# Antibody Fv variants against an Oceanospirillaceae methyl-accepting chemotaxis protein

Target sequence: MSQTLHQLAAQAAQLQQALAGAADSMEQYEYNLQGIQRCAEQISKCVRMVGNNRTAALSARDTRKIMDQLESATDELMELLSK

Starting Fv, numbered sequentially along each chain: VH: QVQLQESGPGLVKPSETLSLTCTVSGGSVSKDPYQWGWIRQPPGKGLEWIGSIKFGETPNYNPSLKSRVTISVDTSKNQFSLKMNSMTAADTAVYYCARMRLVVVSEASGRLSLIFDYWGQGTLVTVSS VL: QSALTQPPSVSGAPGQRVAISCTGSSAYIGDDYSVHWYQQLPRTAPKLLIYGGDTRQSGVPDRFSGSQSGTSASLVITGLQPEDEADYFCQSTDEDNTVVVFGTGTKVTVL

In silico complex, binder last:
């Protein structure tokens, strides 16, 4: 009787720890997915701006700014994908 | 993951020069596309941008502080630094270093703007006789 | 002296909605999404919360939202929580990104 209740209490504690771990993993997954989406949106904006289908030709300075963001967004994306 | 840490004296006498260093780990101070900034916050008050530097380019400074501020990069130590001359009691503040990057804020106009995406813990600098 | 002006404080009870305005000249706040928001919890460094007017950083709850119209930007917190008690700063740059300006700051108090 007391040994069976002890075994059930130990199993409940193990389950509670496993659920806490799964919740932590889900939070990290959501964090990374949000970051991936954000990076993809910024990268897409940069590509459309370089394409310049609806605006005048870009200056060298403006092109450099866009390429800076494209590089930083790509860096962040690659870091998130490595997790 | 990039991390930033300020270091330097916590106490500076009036009229002397503040010298702070920010050590960057998990990234490089010389890497395009990032910029590196200094920000301060007097106790109980708001944030004031001091200046920023992109390696290989001329620094940008807050016009109100420009005459007494110098920001530089030391690639061999992976650090960037702040020197501020002629310190007064009004310069007592927590000093932060931060990484900066551009983000697109308008596709239509082609405008980008700088954000501060990683910050150091901050270091209190007190100016007192 | 600040180019961006915020109310000094706002307050609300848990679960309520609070809004923080950020106003400035068209040099810093225009018809674009040029305003960024930072949260500073007590005795900690600022943390990027929202950028480009309405883009939330990873890990920022969706009860935080941003908007911008004319020379005014707004940070809205719905479903106010005790952990939201902090200082909030807006930030922008000039068109050339040679000058950075922060707002005057707003203290959010949860009653």

All structures and binding effects described here came from computation rather than measurement.

## VH L102I and VH V104L

In CDR-H3, Leu102 lay against target Lys65, while Val104 contacted target Gln42, Lys45 and Met49 and made a backbone hydrogen bond to Gln42. The variant ranked far worse than the starting baseline. It could not be placed reliably on the target, perhaps because this stretch of the loop was sensitive to side-chain shape.

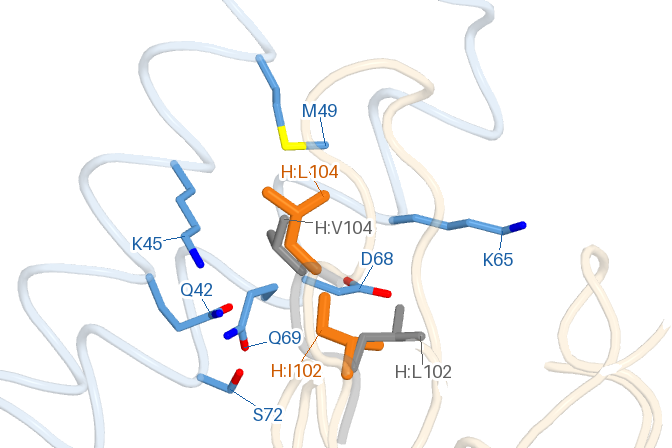
VH L102I and V104L overlaid on the earlier pose near target Gln42, Met49 and Lys65, with old side chains gray, new ones orange and target residues blue. Throughout, dashed lines are the polar contacts of just the one model drawn; the text follows the consensus of the predictions, so the two can differ.

## VH G110K

Gly110 in CDR-H3 only grazed target Met49. Predicted affinity was higher with lysine, and this variant became the baseline. Lys110 hydrogen-bonded to the Met49 backbone and packed against target Met49 and Leu58. Its long side chain probably reached surface that glycine had left uncovered.

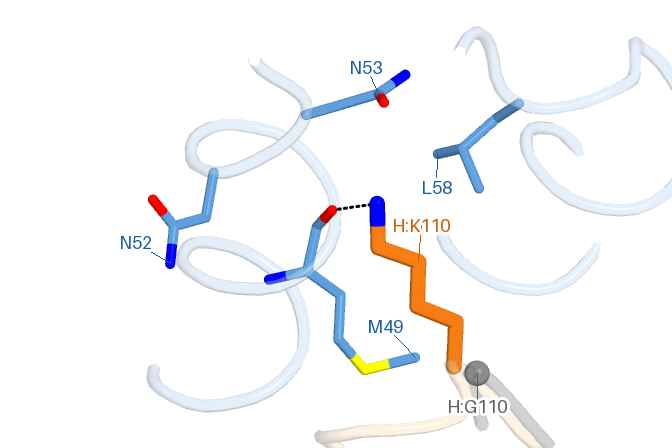
VH G110K with target Met49 and Leu58.

## VH Y34Q and VH V104H

Tyr34 in CDR-H1 rested on target Ser72, and Val104 sat against target Gln42, Lys45 and Met49. Predicted binding was much weaker, and no dependable pose emerged. Losing the tyrosine ring or crowding the valine site could each have been responsible.

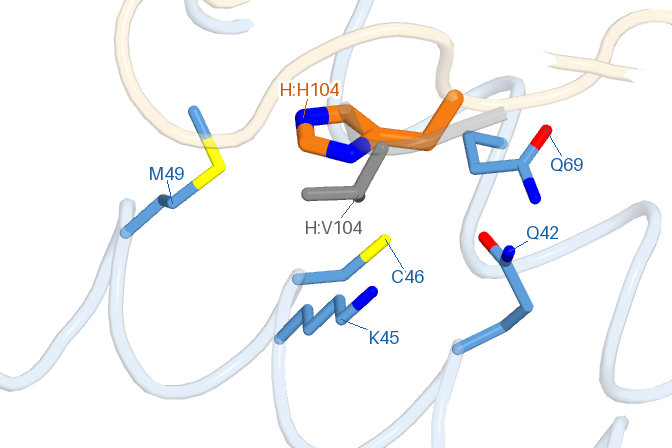
VH V104H with target Gln42, Lys45 and Met49.

## VH S106G and VL N97G

Ser106 in CDR-H3 brushed target Met49, and Asn97 in CDR-L3 brushed target Lys65. The pair was predicted to be strongly deleterious, leaving the binding mode uncertain. Such light contacts did not explain the result, though glycines may have loosened the loops.

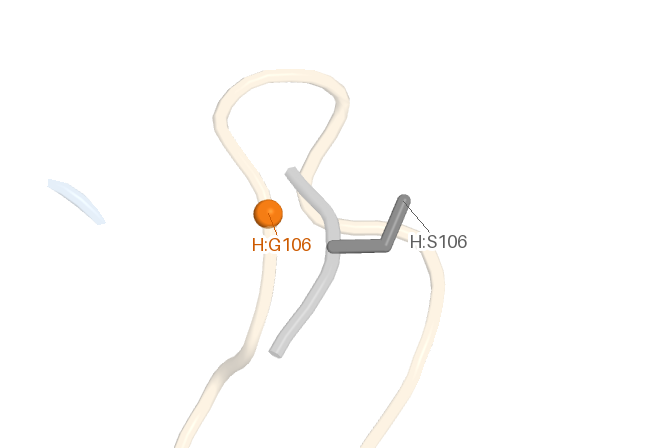
VH S106G, with no target residue near enough to draw.

## VH D32E and VH L112W

Asp32 in CDR-H1 faced the like charges of target Asp68 and Glu71, while Leu112 in CDR-H3 packed against target Lys65, Ile66 and Gln69. This variant ranked worse. Glu32 remained near Asp68. Trp112 reached additional target residues, Met49 and Asp62, and hydrogen-bonded to Gln69, but VH Arg101, Leu102 and Val104 lost hydrogen bonds, suggesting that its bulk shifted the loop.

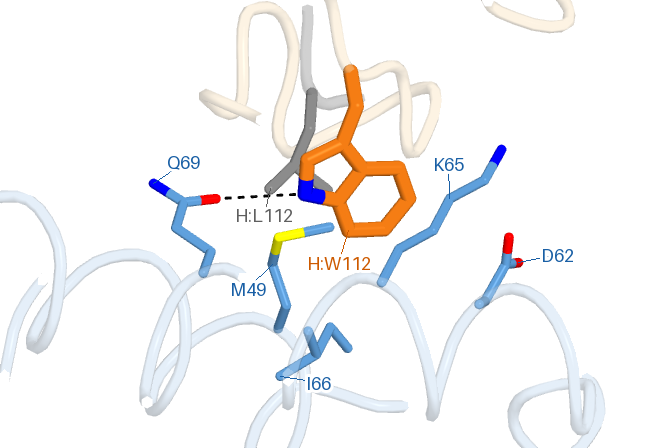
VH L112W with target Met49, Asp62, Lys65, Ile66 and Gln69.

## VH D32R and VL Y33P

VH Asp32 still sat beside target Asp68 and Glu71, whereas VL Tyr33 in CDR-L1 had no consistent target contact. Together the changes were expected to enhance affinity, and both joined the baseline. Arg32 formed salt bridges with both acids, VH Lys31 regained one with target Asp75, and Pro33 made no steady contact. Relief of charge repulsion was a plausible cause, although neither change was tested alone.

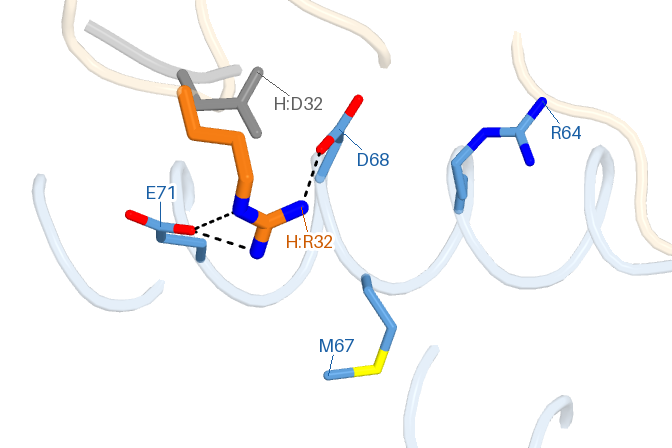
VH D32R with target Asp68 and Glu71.

## VL Y51F and VL S58R

Framework Tyr51 lightly touched target Arg38 and Gln42. Ser58 in CDR-L2 contacted target Tyr31 and hydrogen-bonded to target Arg38 and the Gly35 backbone. The combination was predicted to be neutral and was not kept. Phe51 packed against Arg38, and Arg58 against target Tyr31, Gln34 and Gly35, but VL Gln57 lost its hydrogen bond to Arg38, so gains and losses may have cancelled.

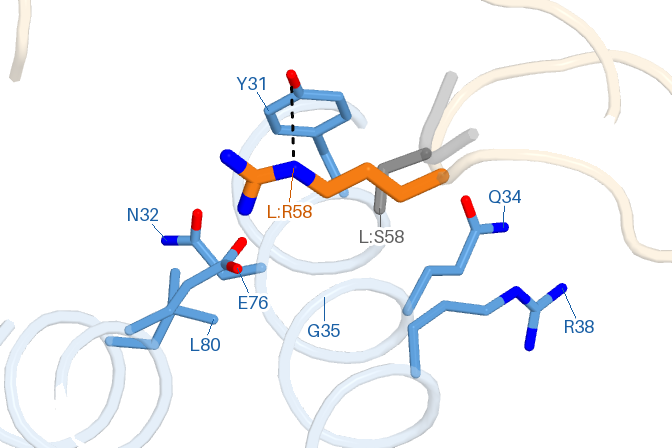
VL S58R with target Tyr31, Gln34, Gly35 and Arg38.

## VH V104Q and VL S58M

Val104 lay against target Gln42, Lys45 and Met49, and Ser58 bonded to target Gly35 and Arg38. Predicted affinity was far lower, with no trustworthy pose. Glutamine put a longer, polar group at a packing site, while methionine removed a hydroxyl; their effects could not be separated.

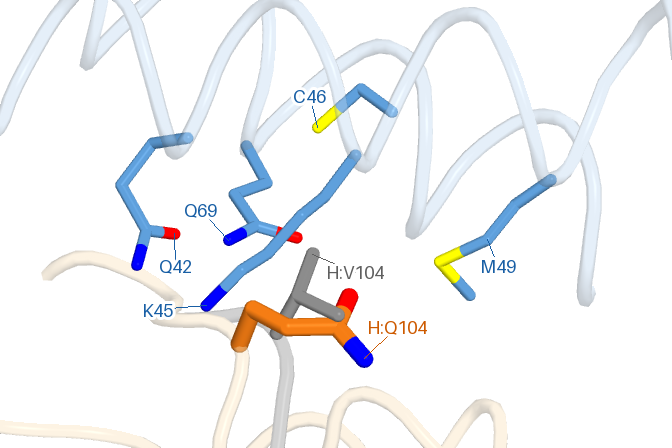
VH V104Q with target Gln42, Lys45 and Met49.

## VL S58R

Ser58, which touched target Tyr31, Gly35 and Arg38, was now changed alone. The variant ranked about level with the baseline, which was retained. Arg58 hydrogen-bonded to Tyr31, and the VL Arg56 backbone replaced VL Gln57 as a partner for Arg38, apparently an even exchange.

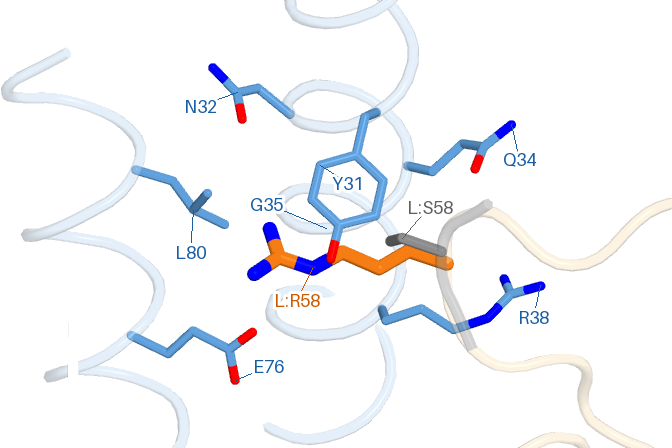
VL S58R with target Tyr31, Gln34, Gly35 and Arg38.

## VH R32I and VH Y34S

Arg32 paired with target Asp68 and Glu71, while Tyr34 packed on target Ser72 and hydrogen-bonded to target Asp75. Replacing both was expected to reduce affinity. Ile32 hardly reached the acids, Ser34 had no stable contact, and VH Pro33 and Arg101 also lost contacts. The hold on this helix probably loosened as a whole.

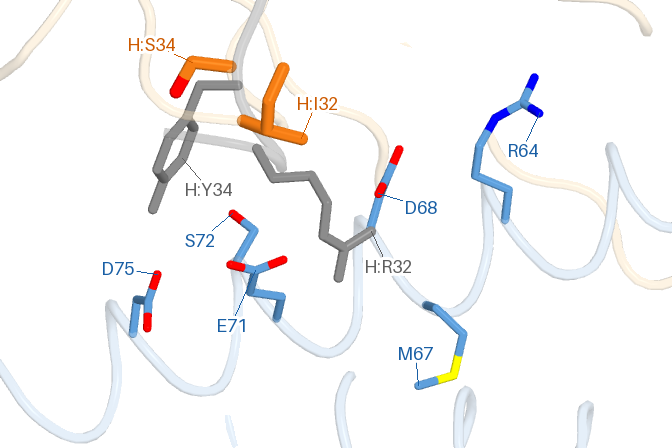
VH R32I and Y34S with target Asp68, Glu71, Ser72 and Asp75.

## VH R32I and VL N97P

Arg32 bridged target Asp68 and Glu71, and Asn97 skimmed target Lys65. Predicted binding was weaker for this pair. The Arg32 salt bridges disappeared, and Pro97 stayed marginal. Although VL Asp96 gained a salt bridge to Lys65, VH Val104, Lys110 and Leu112 each lost a contact, so a disturbed CDR-H3 may have contributed.

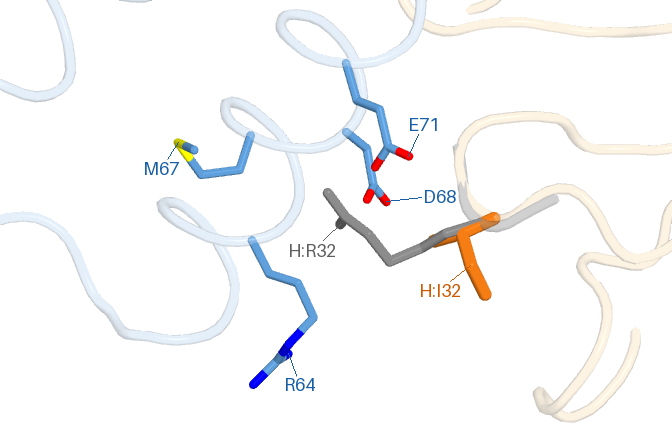
VH R32I with target Asp68 and Glu71.

## VL Y51H

Tyr51 made only glancing contact with target Arg38 and Gln42. Histidine left predicted affinity essentially unchanged and was not adopted. His51 packed against Arg38, while VL Gln57 lost its bond to that residue. The position seemed tolerant of different aromatic rings.

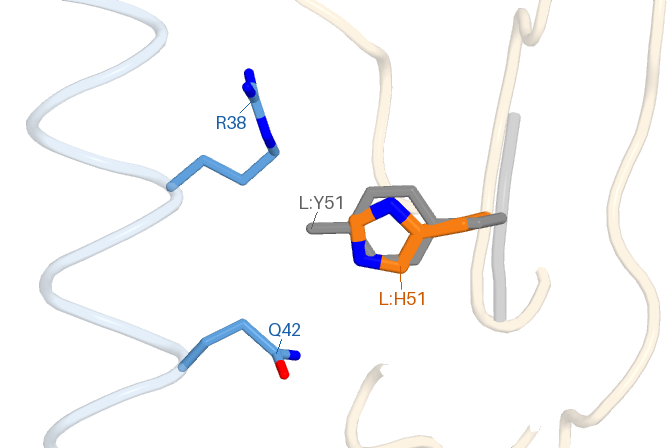
VL Y51H with target Arg38 and Gln42.

## VL Q57P and VL S58G

Both CDR-L2 residues hydrogen-bonded to target Arg38, and Ser58 also contacted target Tyr31 and Gly35. The variant ranked better and became the baseline. Gly58 made little contact, but the backbones of Pro57 and VL Val60 bonded to target Gln34, replacing a bond from VL Gly59. The proline–glycine pair may have favored a turn that fitted this helix.

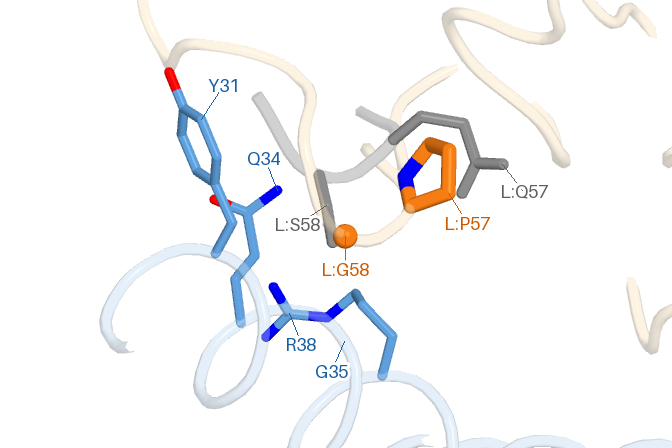
VL Q57P and S58G with target Tyr31, Gln34, Gly35 and Arg38.

## VH L112V and VL T55V

Leu112 packed against target Lys65, Ile66 and Gln69, and Thr55 in CDR-L2 against target Arg38. These changes were expected to reduce affinity sharply. Val55 kept its contact, but Val112 reached only Lys65, and VL Pro57 lost its bond to target Gln34. Valine may have been too short at 112, though the change at 55 could also have mattered.

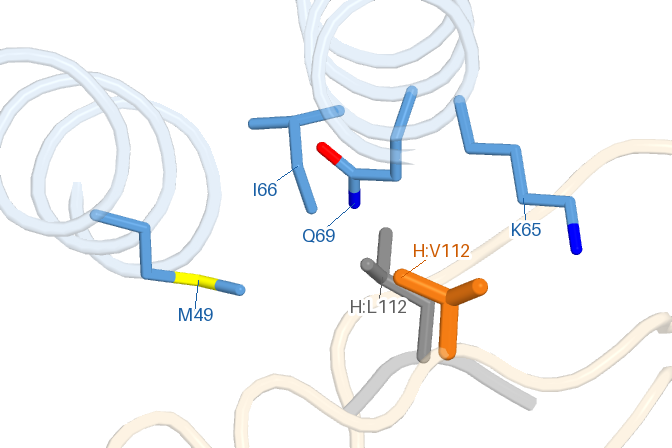
VH L112V with target Lys65, Ile66 and Gln69.

## VH V103M and VH L112F

Val103 in CDR-H3 grazed target Gln42 and Gln69, while Leu112 covered target Lys65, Ile66 and Gln69. The pair was predicted to be deleterious. Met103 packed on Gln42, Phe112 lost Gln69, and VH Val104 swapped Gln42 for Gln69. The larger side chains probably displaced the loop.

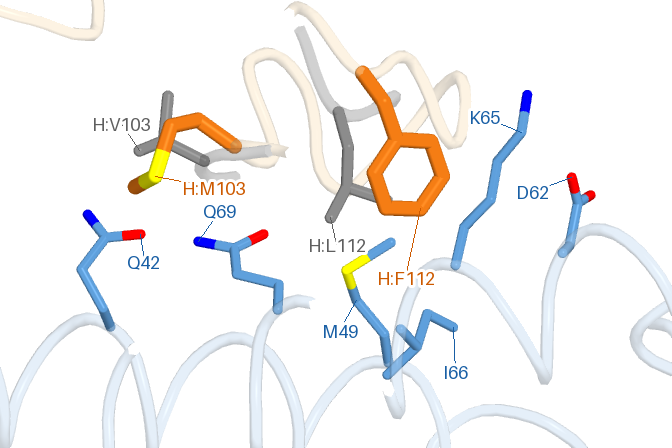
VH V103M and L112F with target Gln42, Lys65, Ile66 and Gln69.

## VH E107W

Glu107 in CDR-H3 lay along target Lys45, Arg48 and Met49 and formed a salt bridge with Arg48. With tryptophan, predicted binding was much weaker. Trp107 retained only Met49, and VH Val104 lost its hold on target Gln42. This basic patch likely preferred a flexible acid to a bulky, uncharged ring.

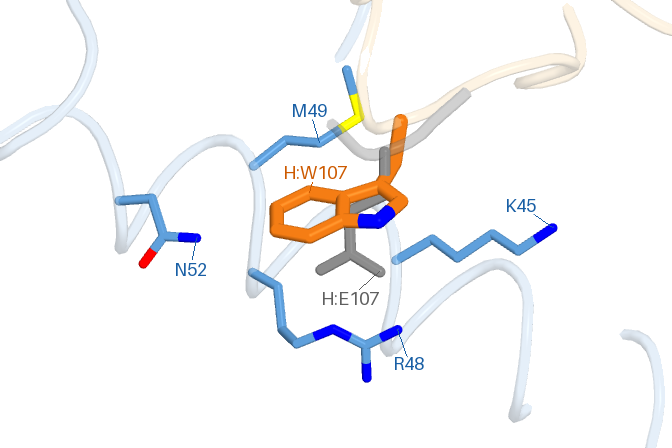
VH E107W with target Lys45, Arg48 and Met49.

## VH R32T

Arg32 formed salt bridges with target Asp68 and Glu71. Threonine was predicted to be neutral, so the baseline kept arginine. Thr32 scarcely touched either acid, suggesting that avoiding a negative charge mattered more than making the bridges. It also cautioned against blaming the R32I results on those bridges alone.

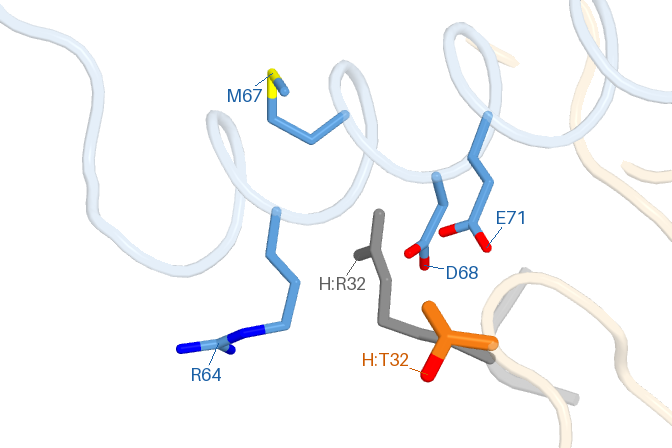
VH R32T with target Asp68 and Glu71.

## VH V104I and VL G58L

Val104 contacted target Gln42, Lys45 and Met49, and Gly58 lightly touched target Tyr31, Gln34 and Gly35. This variant ranked far worse. Ile104 exchanged Gln42 for target Gln69. Leu58 packed against all three of its neighbors, but VL Pro57 and Val60 lost their backbone bonds to Gln34. Added bulk may have unseated either loop.

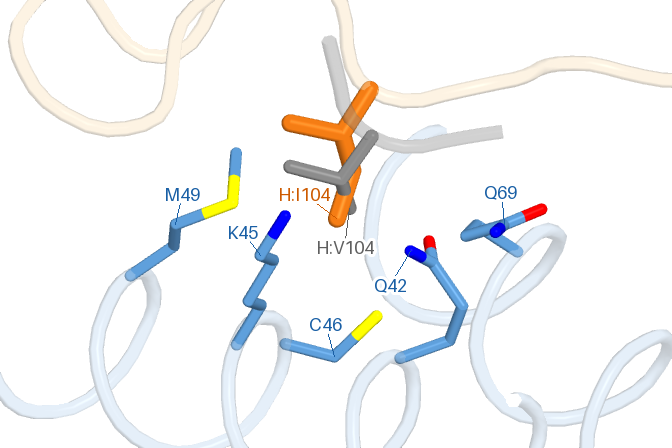
VH V104I with target Gln42, Lys45, Met49 and Gln69.

## Final design

The best design carried VH D32R and G110K with VL Y33P, Q57P and S58G. It ranked far better than the start, and its modelled interface was moderately confident.

Final sequences: VH: QVQLQESGPGLVKPSETLSLTCTVSGGSVSKRPYQWGWIRQPPGKGLEWIGSIKFGETPNYNPSLKSRVTISVDTSKNQFSLKMNSMTAADTAVYYCARMRLVVVSEASKRLSLIFDYWGQGTLVTVSS VL: QSALTQPPSVSGAPGQRVAISCTGSSAYIGDDPSVHWYQQLPRTAPKLLIYGGDTRPGGVPDRFSGSQSGTSASLVITGLQPEDEADYFCQSTDEDNTVVVFGTGTKVTVL

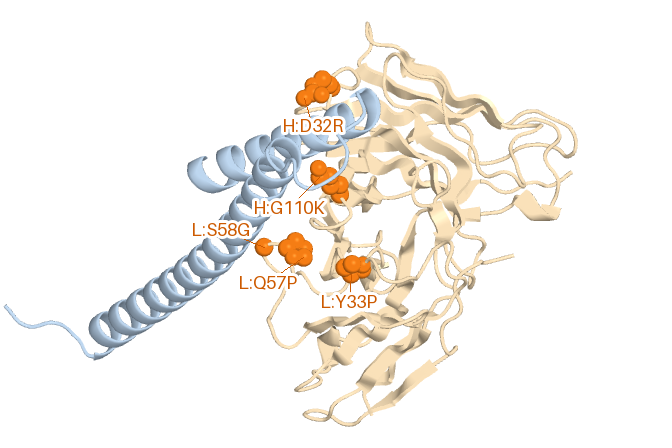
The final complex, with the target pale blue, the Fv pale orange and side chains differing from the start shown as orange spheres.

## What the predictions favored

The predictions favored complementary charge along the target's helices. VH Lys31, Arg32, Lys54 and Arg101 met the acidic strip of target Asp68, Glu71, Asp75 and Glu76, with VH Pro33 and Tyr34 packed against target Ser72. VH position 32 accepted arginine or threonine, whereas acids there faced like charges. VH Glu107 suited target Lys45 and Arg48, and VH Lys110 supplied the reach to target Met49 and Leu58.

Between these charged patches, the favored side chains were modest and aliphatic: VH Val104 against target Gln42, Lys45 and Met49, and VH Leu112 against target Lys65, Ile66 and Gln69. Every variant replacing either ranked lower, though each carried a second change. In VL, Pro57 and Gly58 were favored together, accompanied by backbone bonds to target Gln34, while position 51 tolerated other rings.

The predictions argued against tryptophan at VH 107, against the paired glycines at VH 106 and VL 97, and against bulk that added local contacts at the cost of neighboring backbone hydrogen bonds.